Target: single-stranded DNA-binding protein from Bacillota (possibly one domain of it): MNNVCMSGRLAVVPEIKITKSGKEVVNATIAINRNRKDANGARIADFFDFTVWGQTAEYLAKFADKGARIEISGALRQQKYTNVAGQIVYSVYIEVGSLEIIDYKENKENKAESKPASSDGPNYLTGAPVDIPDDGMPF

Starting antibody Fv, with the heavy and light chains each numbered sequentially: VH: QVQLQQSGAELMKPGASVKISCKSTGYTFTDGRMEWIKQRPGHGLEWIGEIFTFNGFTNYNEKFKGKATFTADTSSNTAYMQLSSLTFEDSAVYYCARVDYSDTPGSMAYWGQGTSVTVSS VL: DIVMTQSPSSLSASLGGRVTITCKASQDIKKFLGWYQHRPGKGPRLLIHYASILHPGIPSRFSGGGSGRDYSFNISNLEPEDIATYYCLQHLRTSTFGGGTKLEIK

Computed backbone of the complex, before any changes:
């Protein structure tokens, strides 16, 4: 059994990309706050990469901005690749089976005008591994 | 084969409402989104909006908010567009079109035959 | 709202010739643009998606390109069946058709 369920915030702008075989994909990151602070009093957040395909990718890209609350479920996947230095690198990401947007863009215009990211962790730029096969095989 | 069959031509009076259907065969109805397009005589194509059939979420052209309402019935594989408070400017051919995420992402690969709506007193 | 400016609004060309149609977006649309053909008496059909990818079954004499805000569409070796109105459509978040280009063949 390989199941992951998370509730958190979208850490990047969701951008659709088209694979070589013409499939839509979004590689994004979910930020999850821990109920703890580090030694300097800053909030601790975990950042997990995820991939959504097809209509879920379109849904995410059309209705969510960076910082939106989302819920995802899926499976952990491992990807192996060789970096430019010739080293074998293993990365882990979530292949999302279902995704729900909690903070839609349209709902923000009434109350949540660009709400400051006061609960955000550090501003990380992250991405999913490149060269993901368009057949959805992470290996 | 993906096919989209629209309901027949409608002759309507100003102020009435009309509901256009778009029945789908040959694909999993919930695996894409349905688009709605207007073309008045002598004018170009105009995007009205879309519905994601798996969750019912809609995205409207601002010009058509309050005019058009989309619904979908997964038991009959049918999408609907209702036009309310009809005026002569609503006289047009209306198309449904489907976006399939697998082969031509983001683009309308399959089109209905069009439904003519004529509004006259 | 993303405005799409399509040029020209009409053009005339000879059989076997080549035509170019352009669309300019009011902002970066990241290649989320399709090209559509609407022949008289027929429904619209998709020719090109993602700015440059030919839809299956469409002849290779149709092509597209561009990025950012600037996109082009070409038809080579014009045939009589190419008499139609052509549209670009951006679909980044909402969708917007260009104004269309009516093609006539002499």
């Amino acid at each position: 059994m390989n199941n992951v369920c998370m509730s958190g915030r979208l850490a990047v702008v969701p951008e659709i990309k088209i694979t070589k075989s013409g499939k839509e994909v979004v590689n994004a990151t979910i930020a999850i706050n821990r109920n703890r602070k580090d030694a300097n009093g800053a909030r601790i957040a975990d950042f997990f990469d995820f991939t959504v395909w097809g209509q879920t990718a379109e849904y995410l890209a059309k209705f969510a901005d960076k910082g939106a609350r989302i819920e995802i479920s899926g499976a952990l996947r491992q990807q192996k690749y060789t970096n430019v230095a010739g080293q074998i690198v293993y990365s882990v990401y979530i292949e999302v089976g279902s995704l729900e947007i909690i903070d839609y863009k349209e709902n923000k215009e009434n109350k949540a005008e660009s709400k400051p990211a006061s609960s955000d962790g550090p501003n990380y730029l992250t991405g999913a591994p490149v060269d993901i096969p368009d057949d959805g095989m992470p290996f | 084969q993906v096919q989209l069959q629209q309901s027949g031509a409608e002759l309507m009076k100003p102020g009435a409402s009309v509901k256009i259907s778009c029945k789908s065969t040959g694909y999993t109805f919930t695996d894409g989104r349905m688009e709605w397009i207007k073309q008045r005589p002598g004018h170009g194509l105009e995007w009205i909006g879309e519905i994601f059939t798996f969750n019912g979420f809609t995205n409207y052209n601002e010009k058509f908010k309050g005019k058009a309402t989309f619904t979908a019935d997964t038991s009959s594989n049918t999408a609907y567009m209702q036009l309310s408070s009809l005026t002569f400017e609503d006289s047009a051919v209306y198309y449904c079109a489907r976006v399939d995420y697998s082969d031509t992402p983001g683009s309308m690969a399959y089109w209905g035959q069009g439904t003519s709506v004529t509004v006259s007193s | 709202d993303i405005v799409m400016t399509q040029s020209p609004s009409s053009l005339s060309a000879s059989l076997g010739g080549r035509v170019t149609i352009t669309c300019k977006a009011s902002q970066d649309i990241k290649k989320f643009l399709g090209w559509y053909q609407h022949r008289p008496g027929k429904g619209p059909r998709l020719l090109i998606h993602y700015a440059s990818i030919l839809h299956p079954g469409i002849p290779s004499r149709f092509s597209g390109g561009g990025s950012g805000r600037d996109y082009s569409f070409n038809i080579s070796n014009l045939e009589p069946e190419d008499i139609a109105t052509y549209y670009c459509l951006q679909h980044l978040r909402t969708s917007t058709f260009g104004g269309g280009t009516k093609l006539e063949i002499k």

All complexes here were modeled, and the binding outcomes drawn from them are predictions rather than measurements.

## Mutant 1

Heavy N59→Y replaced a CDR-H2 residue that lay against F63 in a target helix. With it in place, the binder was predicted to roughly match the starting design, which remained the working design. The tyrosine also rested on target F63, and the pose shifted. The larger ring apparently fitted without adding much.

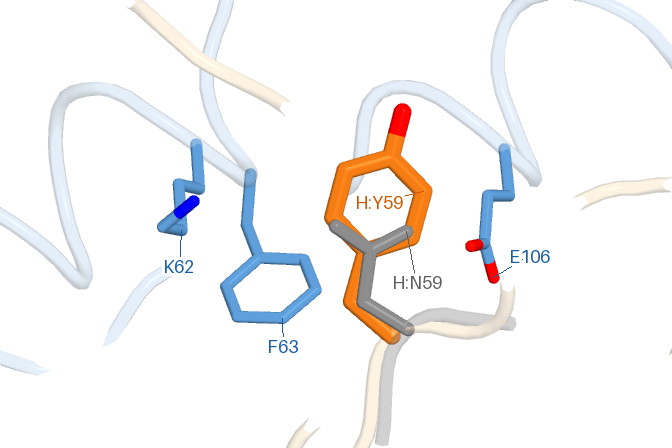
Heavy N59→Y near target K62, F63 and E106, with the old side chain gray, the new one orange and target residues blue. These views use one predicted model apiece and draw its polar contacts as dashes; the discussion ignores those that don't recur across predictions.

## Mutant 2

Heavy R33→A was paired with light Y50→K. The CDR-H1 arginine had formed a salt bridge with target E58, close to the like-charged K62, and the CDR-L2 tyrosine had touched target I18. The predicted verdict was an impaired binder. No reliable pose emerged. Losing the salt bridge or putting a charge beside nonpolar I18 could each have hurt.

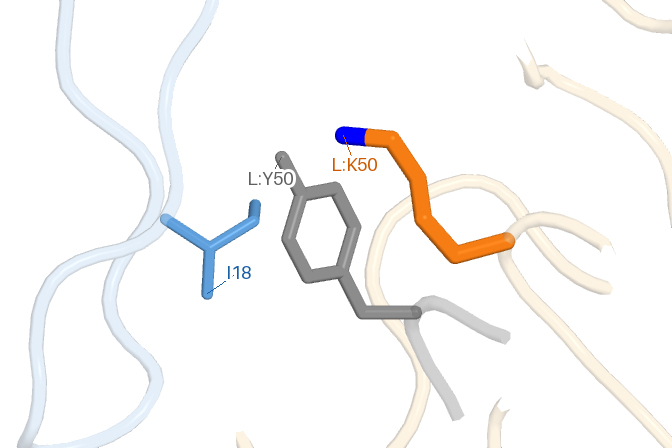
Light Y50→K beside target I18.

## Mutant 3

This mutant combined heavy R33→L, heavy Y101→F and light Y50→R. Besides the positions facing target E58 and I18, it changed a CDR-H3 ring that sat against target G54 and Q55. The computed verdict on binding was unfavorable, and the binder's placement was uncertain. Leucine could not pair with E58 and phenylalanine lacked a hydroxyl, but no substitution could be blamed alone.

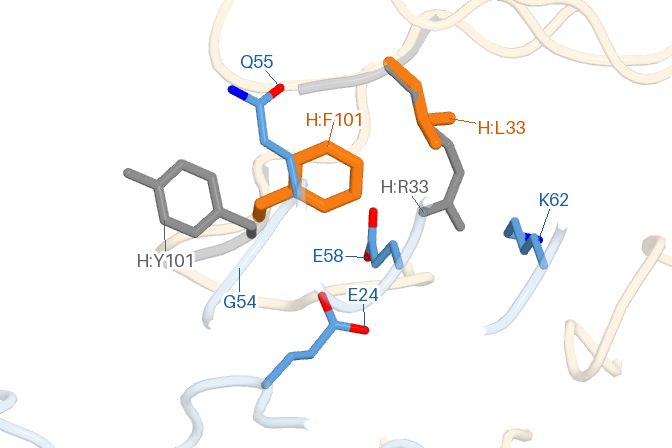
Heavy Y101→F and R33→L laid onto the earlier pose, near target G54, Q55, E58 and K62.

## Mutant 4

Heavy T30→S, heavy F54→L and light R93→E came together. The T30 backbone had hydrogen-bonded to target Q55, and F54 had covered target Q55 and Y59. R93, in CDR-L3, had a backbone hydrogen bond to target K62 and a salt bridge with D65, and lay against the like-charged K105.

The set was a predicted setback for binding, with no dependable pose. Glutamate might have suited target K105 but would have faced acidic D65, and leucine offered the helix less surface.

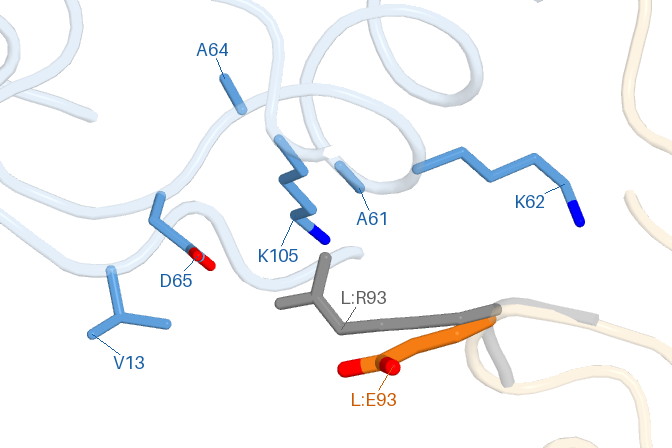
Light R93→E laid onto the earlier pose, near target K62, D65 and K105.

## Mutant 5

Heavy F52→Y and T58→A both lay in CDR-H2. F52 had nestled among target E58, Y59, K62 and F63, while T58 only grazed F63. Given these substitutions, the binder was expected to bind better, and both were carried into the working design.

Heavy Y52 lay against target Q55, Y59 and F63 and hydrogen-bonded to K62, while A58 made no lasting contact. Heavy N55 gained a hydrogen bond to target Y59, and light R93 lost its salt bridge with D65. The hydroxyl plausibly helped by adding a polar partner to the ring's packing, though it was not tested alone.

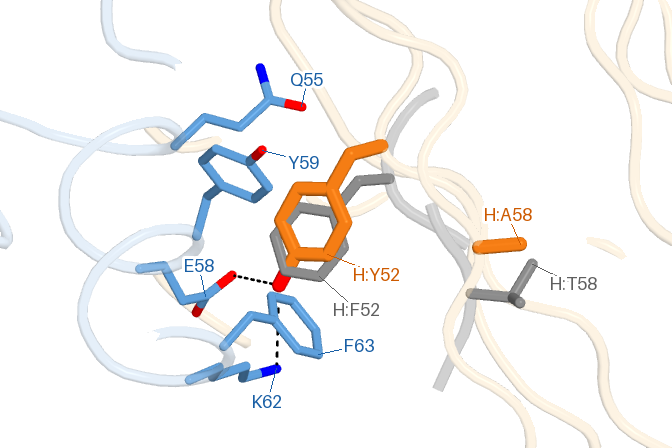
Heavy F52→Y and T58→A near target Q55, E58, Y59, K62 and F63.

## Mutant 6

The substitutions were heavy F57→P, Y101→K and P105→M. F57 had touched target Y59, F63 and Y104. In the working design, Y101 lay along target G54, Q55 and E58 and hydrogen-bonded to E58, while P105 met target E24.

With these in place, the binder appeared in the model to fall far short of the working design, and its pose was unresolved. Proline may have distorted CDR-H2, and lysine could not supply the flat face of Y101.

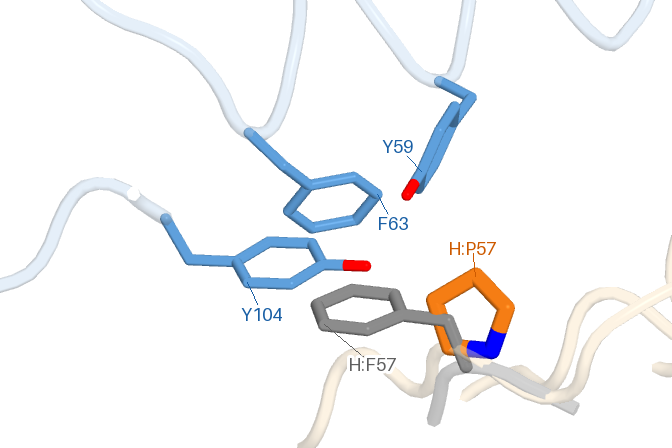
Heavy F57→P laid onto the earlier pose, near target Y59, F63 and Y104.

## Mutant 7

Heavy R33→H and G106→K accompanied light F32→V. R33 had paired with target E58, G106 had brushed target E24 and E58, and F32, in CDR-L1, had covered target I16 and I18. The prediction was a weaker binder.

The pose moved, and heavy K106 lay against target E24 and took over the salt bridge with E58, though close to positive K62. Heavy H33 only skimmed target Q55 and E58, and light V32 lost steady contact. The relocated charge seemingly did not make up for what the arginine and the ring had provided.

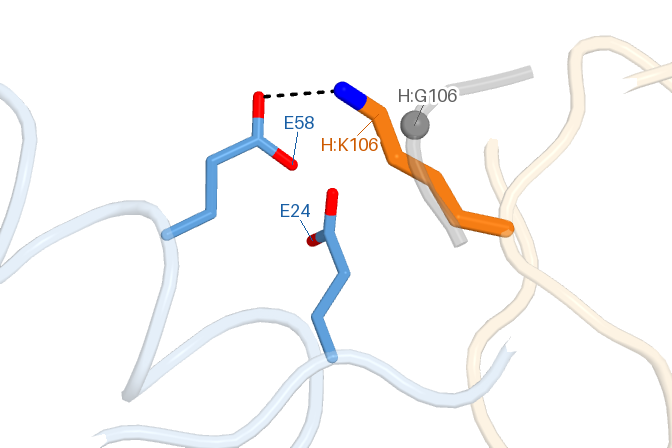
Heavy G106→K near target E24 and E58, with the old binder laid onto the new pose.

## Mutant 8

Heavy Y52→F and A58→T restored the starting residues, alongside heavy T104→K in CDR-H3. Y52 had packed against the helix and hydrogen-bonded to target K62, whereas A58 and T104 had no consistent contacts. The modeled binding verdict was unfavorable.

F52 touched target Y59, K62 and F63 without the hydrogen bond. Heavy T58 grazed target F63, and heavy K104 just reached target S21 and G22. This fitted a useful role for the hydroxyl, although the other substitutions clouded the comparison.

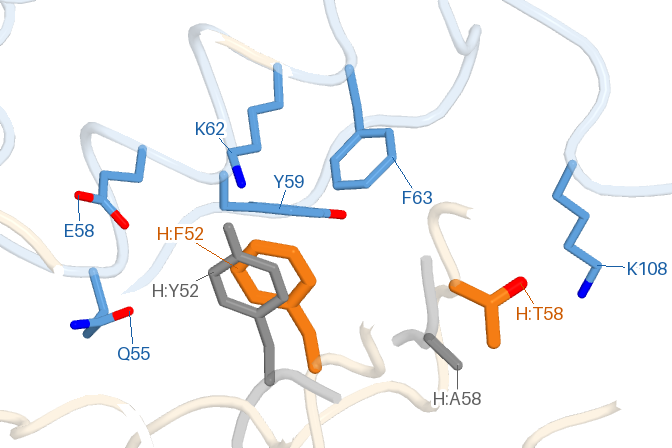
Heavy Y52→F and A58→T near target Q55, E58, Y59, K62 and F63.

## Mutant 9

Heavy N59→I changed only the residue resting on target F63. It was a predicted setback for binding. Isoleucine kept that contact, but heavy F57 came away from target Y59. Since tyrosine had been tolerated here, the trouble may have been branching near the backbone rather than size.

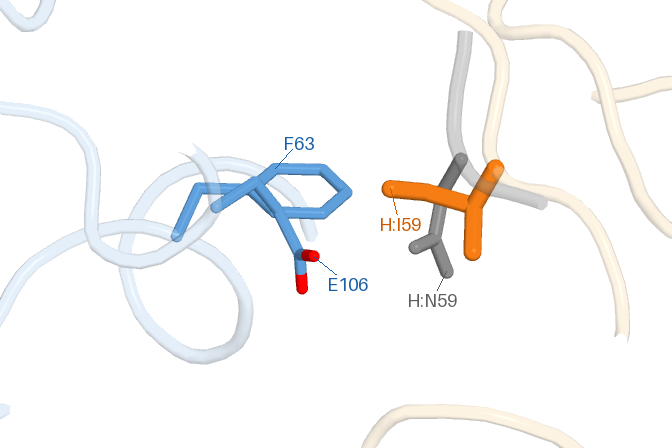
Heavy N59→I near target F63 and E106.

## Mutant 10

Heavy R33→L, N55→L and Y101→I replaced the salt bridge partner of target E58, the hydrogen-bond partner of target Y59, and the ring bonded to E58, respectively. The binder was expected to bind far worse, and no trustworthy pose was found. These aliphatic side chains could make none of those polar interactions, probably leaving E58 poorly satisfied.

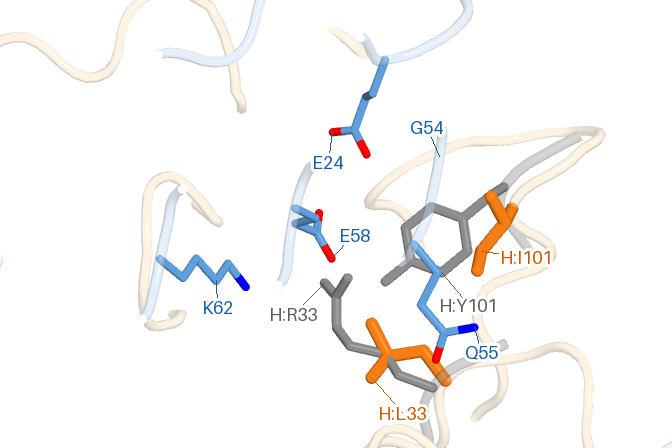
Heavy Y101→I and R33→L laid onto the earlier pose, near target G54, Q55, E58 and K62.

## Mutant 11

Heavy D31→N, E50→V and F57→L were combined. D31 had only brushed target Q55, E50 had formed a salt bridge with target K62, and F57 had lain against target Y59, F63 and Y104. In prediction, this mutant greatly underperformed the working design and had no well-defined pose. Removing the countercharge to K62 was a plausible cause, though it was not isolated.

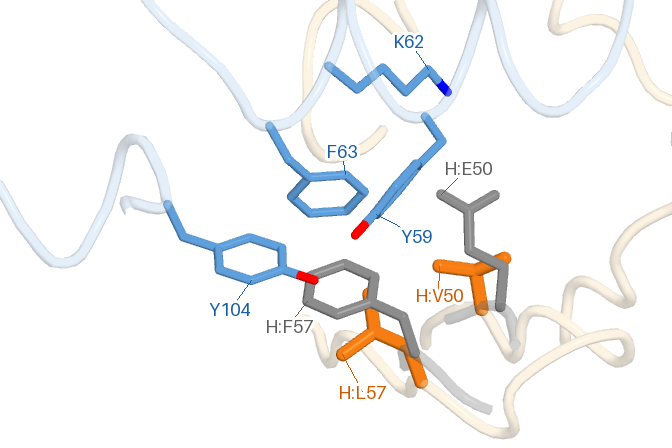
Heavy F57→L and E50→V near target Y59, K62, F63 and Y104.

## Mutant 12

Heavy P105→V altered a CDR-H3 residue that touched E24 on a target strand. The computed verdict was an improved binder, and valine joined the working design.

It reached target I18 as well as E24, and the backbone of neighboring heavy G106 gained a hydrogen bond to E24. A compact nonpolar side chain probably suited I18, and removing the proline ring may have let the loop settle.

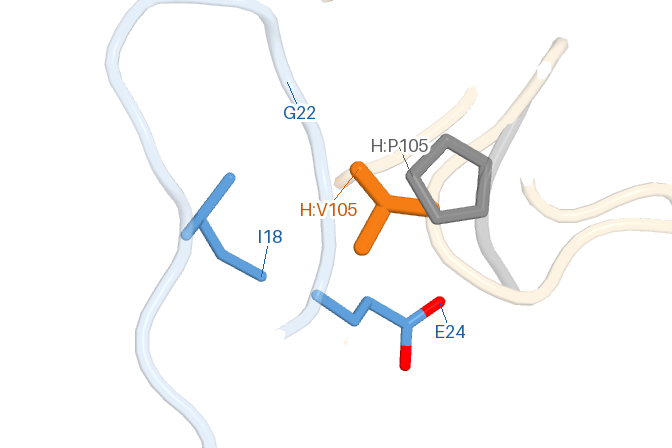
Heavy P105→V near target I18, G22 and E24.

## Mutant 13

Heavy F54→L and V105→Y came with light Y50→F. F54 had covered target Q55, T56 and Y59, V105 had touched target I18 and E24, and Y50 had also met I18. The predicted verdict was strongly unfavorable.

Heavy L54 made only glancing contact with target Q55 and T56. Heavy Y105 lay on target I18 and G22 but left E24, while light F50 stayed on I18. Thinner packing on the helix or excess bulk at heavy 105 could have been responsible.

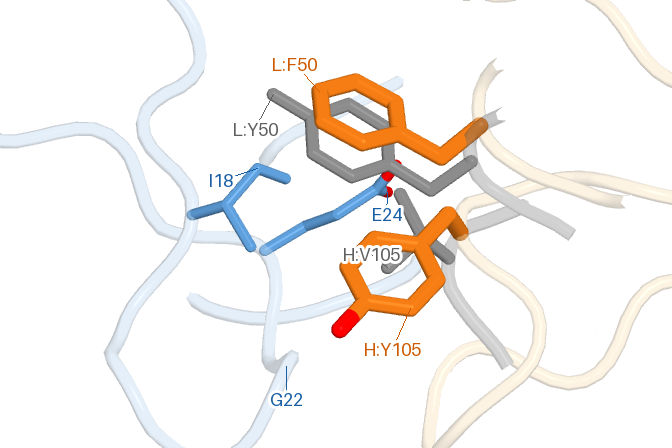
Heavy V105→Y and light Y50→F near target I18, G22 and E24.

## Mutant 14

Heavy N55→Y and F57→A were joined by light Y50→G. N55 had hydrogen-bonded to target Y59, F57 had touched target Y59, F63 and Y104, and Y50 had rested on target I18. Together they were a large predicted improvement for binding, and all were kept.

Heavy Y55 lay across target Q55 and Y59 and hydrogen-bonded to T56. Heavy A57 still met target Y59 and F63, while light G50 had no stable contact. Heavy Y52 traded target Y59 for packing on E58 and K62, and light K30 gained a hydrogen bond to the backbone of target I16. Heavy F54 lost its packing on target Q55, and heavy T53 its backbone hydrogen bond to that residue.

The smaller side chains may have let the binder reseat around the new tyrosine, but the credit could not be divided.

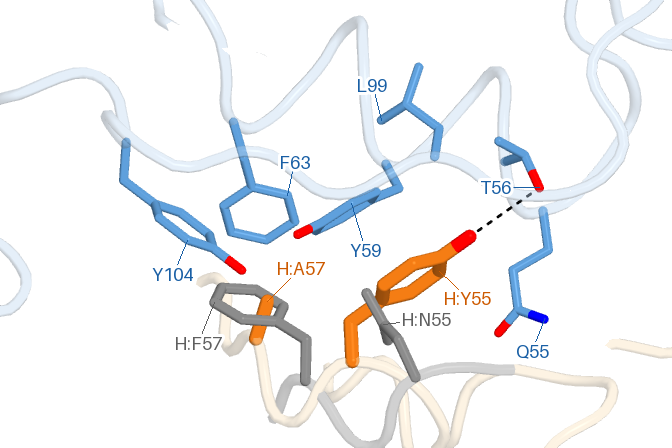
Heavy F57→A and N55→Y near target Q55, T56, Y59, F63 and Y104.

## Design and target preferences

Mutant 14 was the best design, predicted to bind far better than the start and with a confidently modeled interface. It carried heavy F52→Y, N55→Y, F57→A, T58→A and P105→V, plus light Y50→G.

Final sequence: VH: QVQLQQSGAELMKPGASVKISCKSTGYTFTDGRMEWIKQRPGHGLEWIGEIYTFYGAANYNEKFKGKATFTADTSSNTAYMQLSSLTFEDSAVYYCARVDYSDTVGSMAYWGQGTSVTVSS VL: DIVMTQSPSSLSASLGGRVTITCKASQDIKKFLGWYQHRPGKGPRLLIHGASILHPGIPSRFSGGGSGRDYSFNISNLEPEDIATYYCLQHLRTSTFGGGTKLEIK

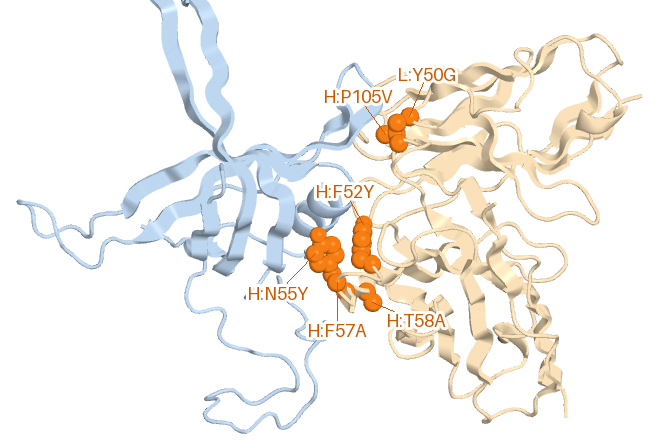
The final complex, with the target pale blue, the binder pale orange and side chains that differ from the start as orange spheres.

The predictions favored covering the target helix from Q55 to F63 with side chains that both packed and hydrogen-bonded: heavy Y52 to E58 and K62, heavy Y55 to T56, and heavy Y101 to E58. They also favored keeping complementary charges, with heavy R33 opposite target E58 and heavy E50 opposite target K62. Around target I18, the best design used a compact valine at heavy 105 and an aromatic ring at light 32. Large rings were dispensable at heavy 57 and light 50, at least alongside heavy Y55.

The models argued most directly against isoleucine at heavy 59. Replacing heavy R33, E50 or Y101, shrinking heavy F54 or light F32, reversing the charge at light 93, placing a positive charge at light 50 and putting a large residue at heavy 105 also looked best avoided, although each was tried only alongside other substitutions.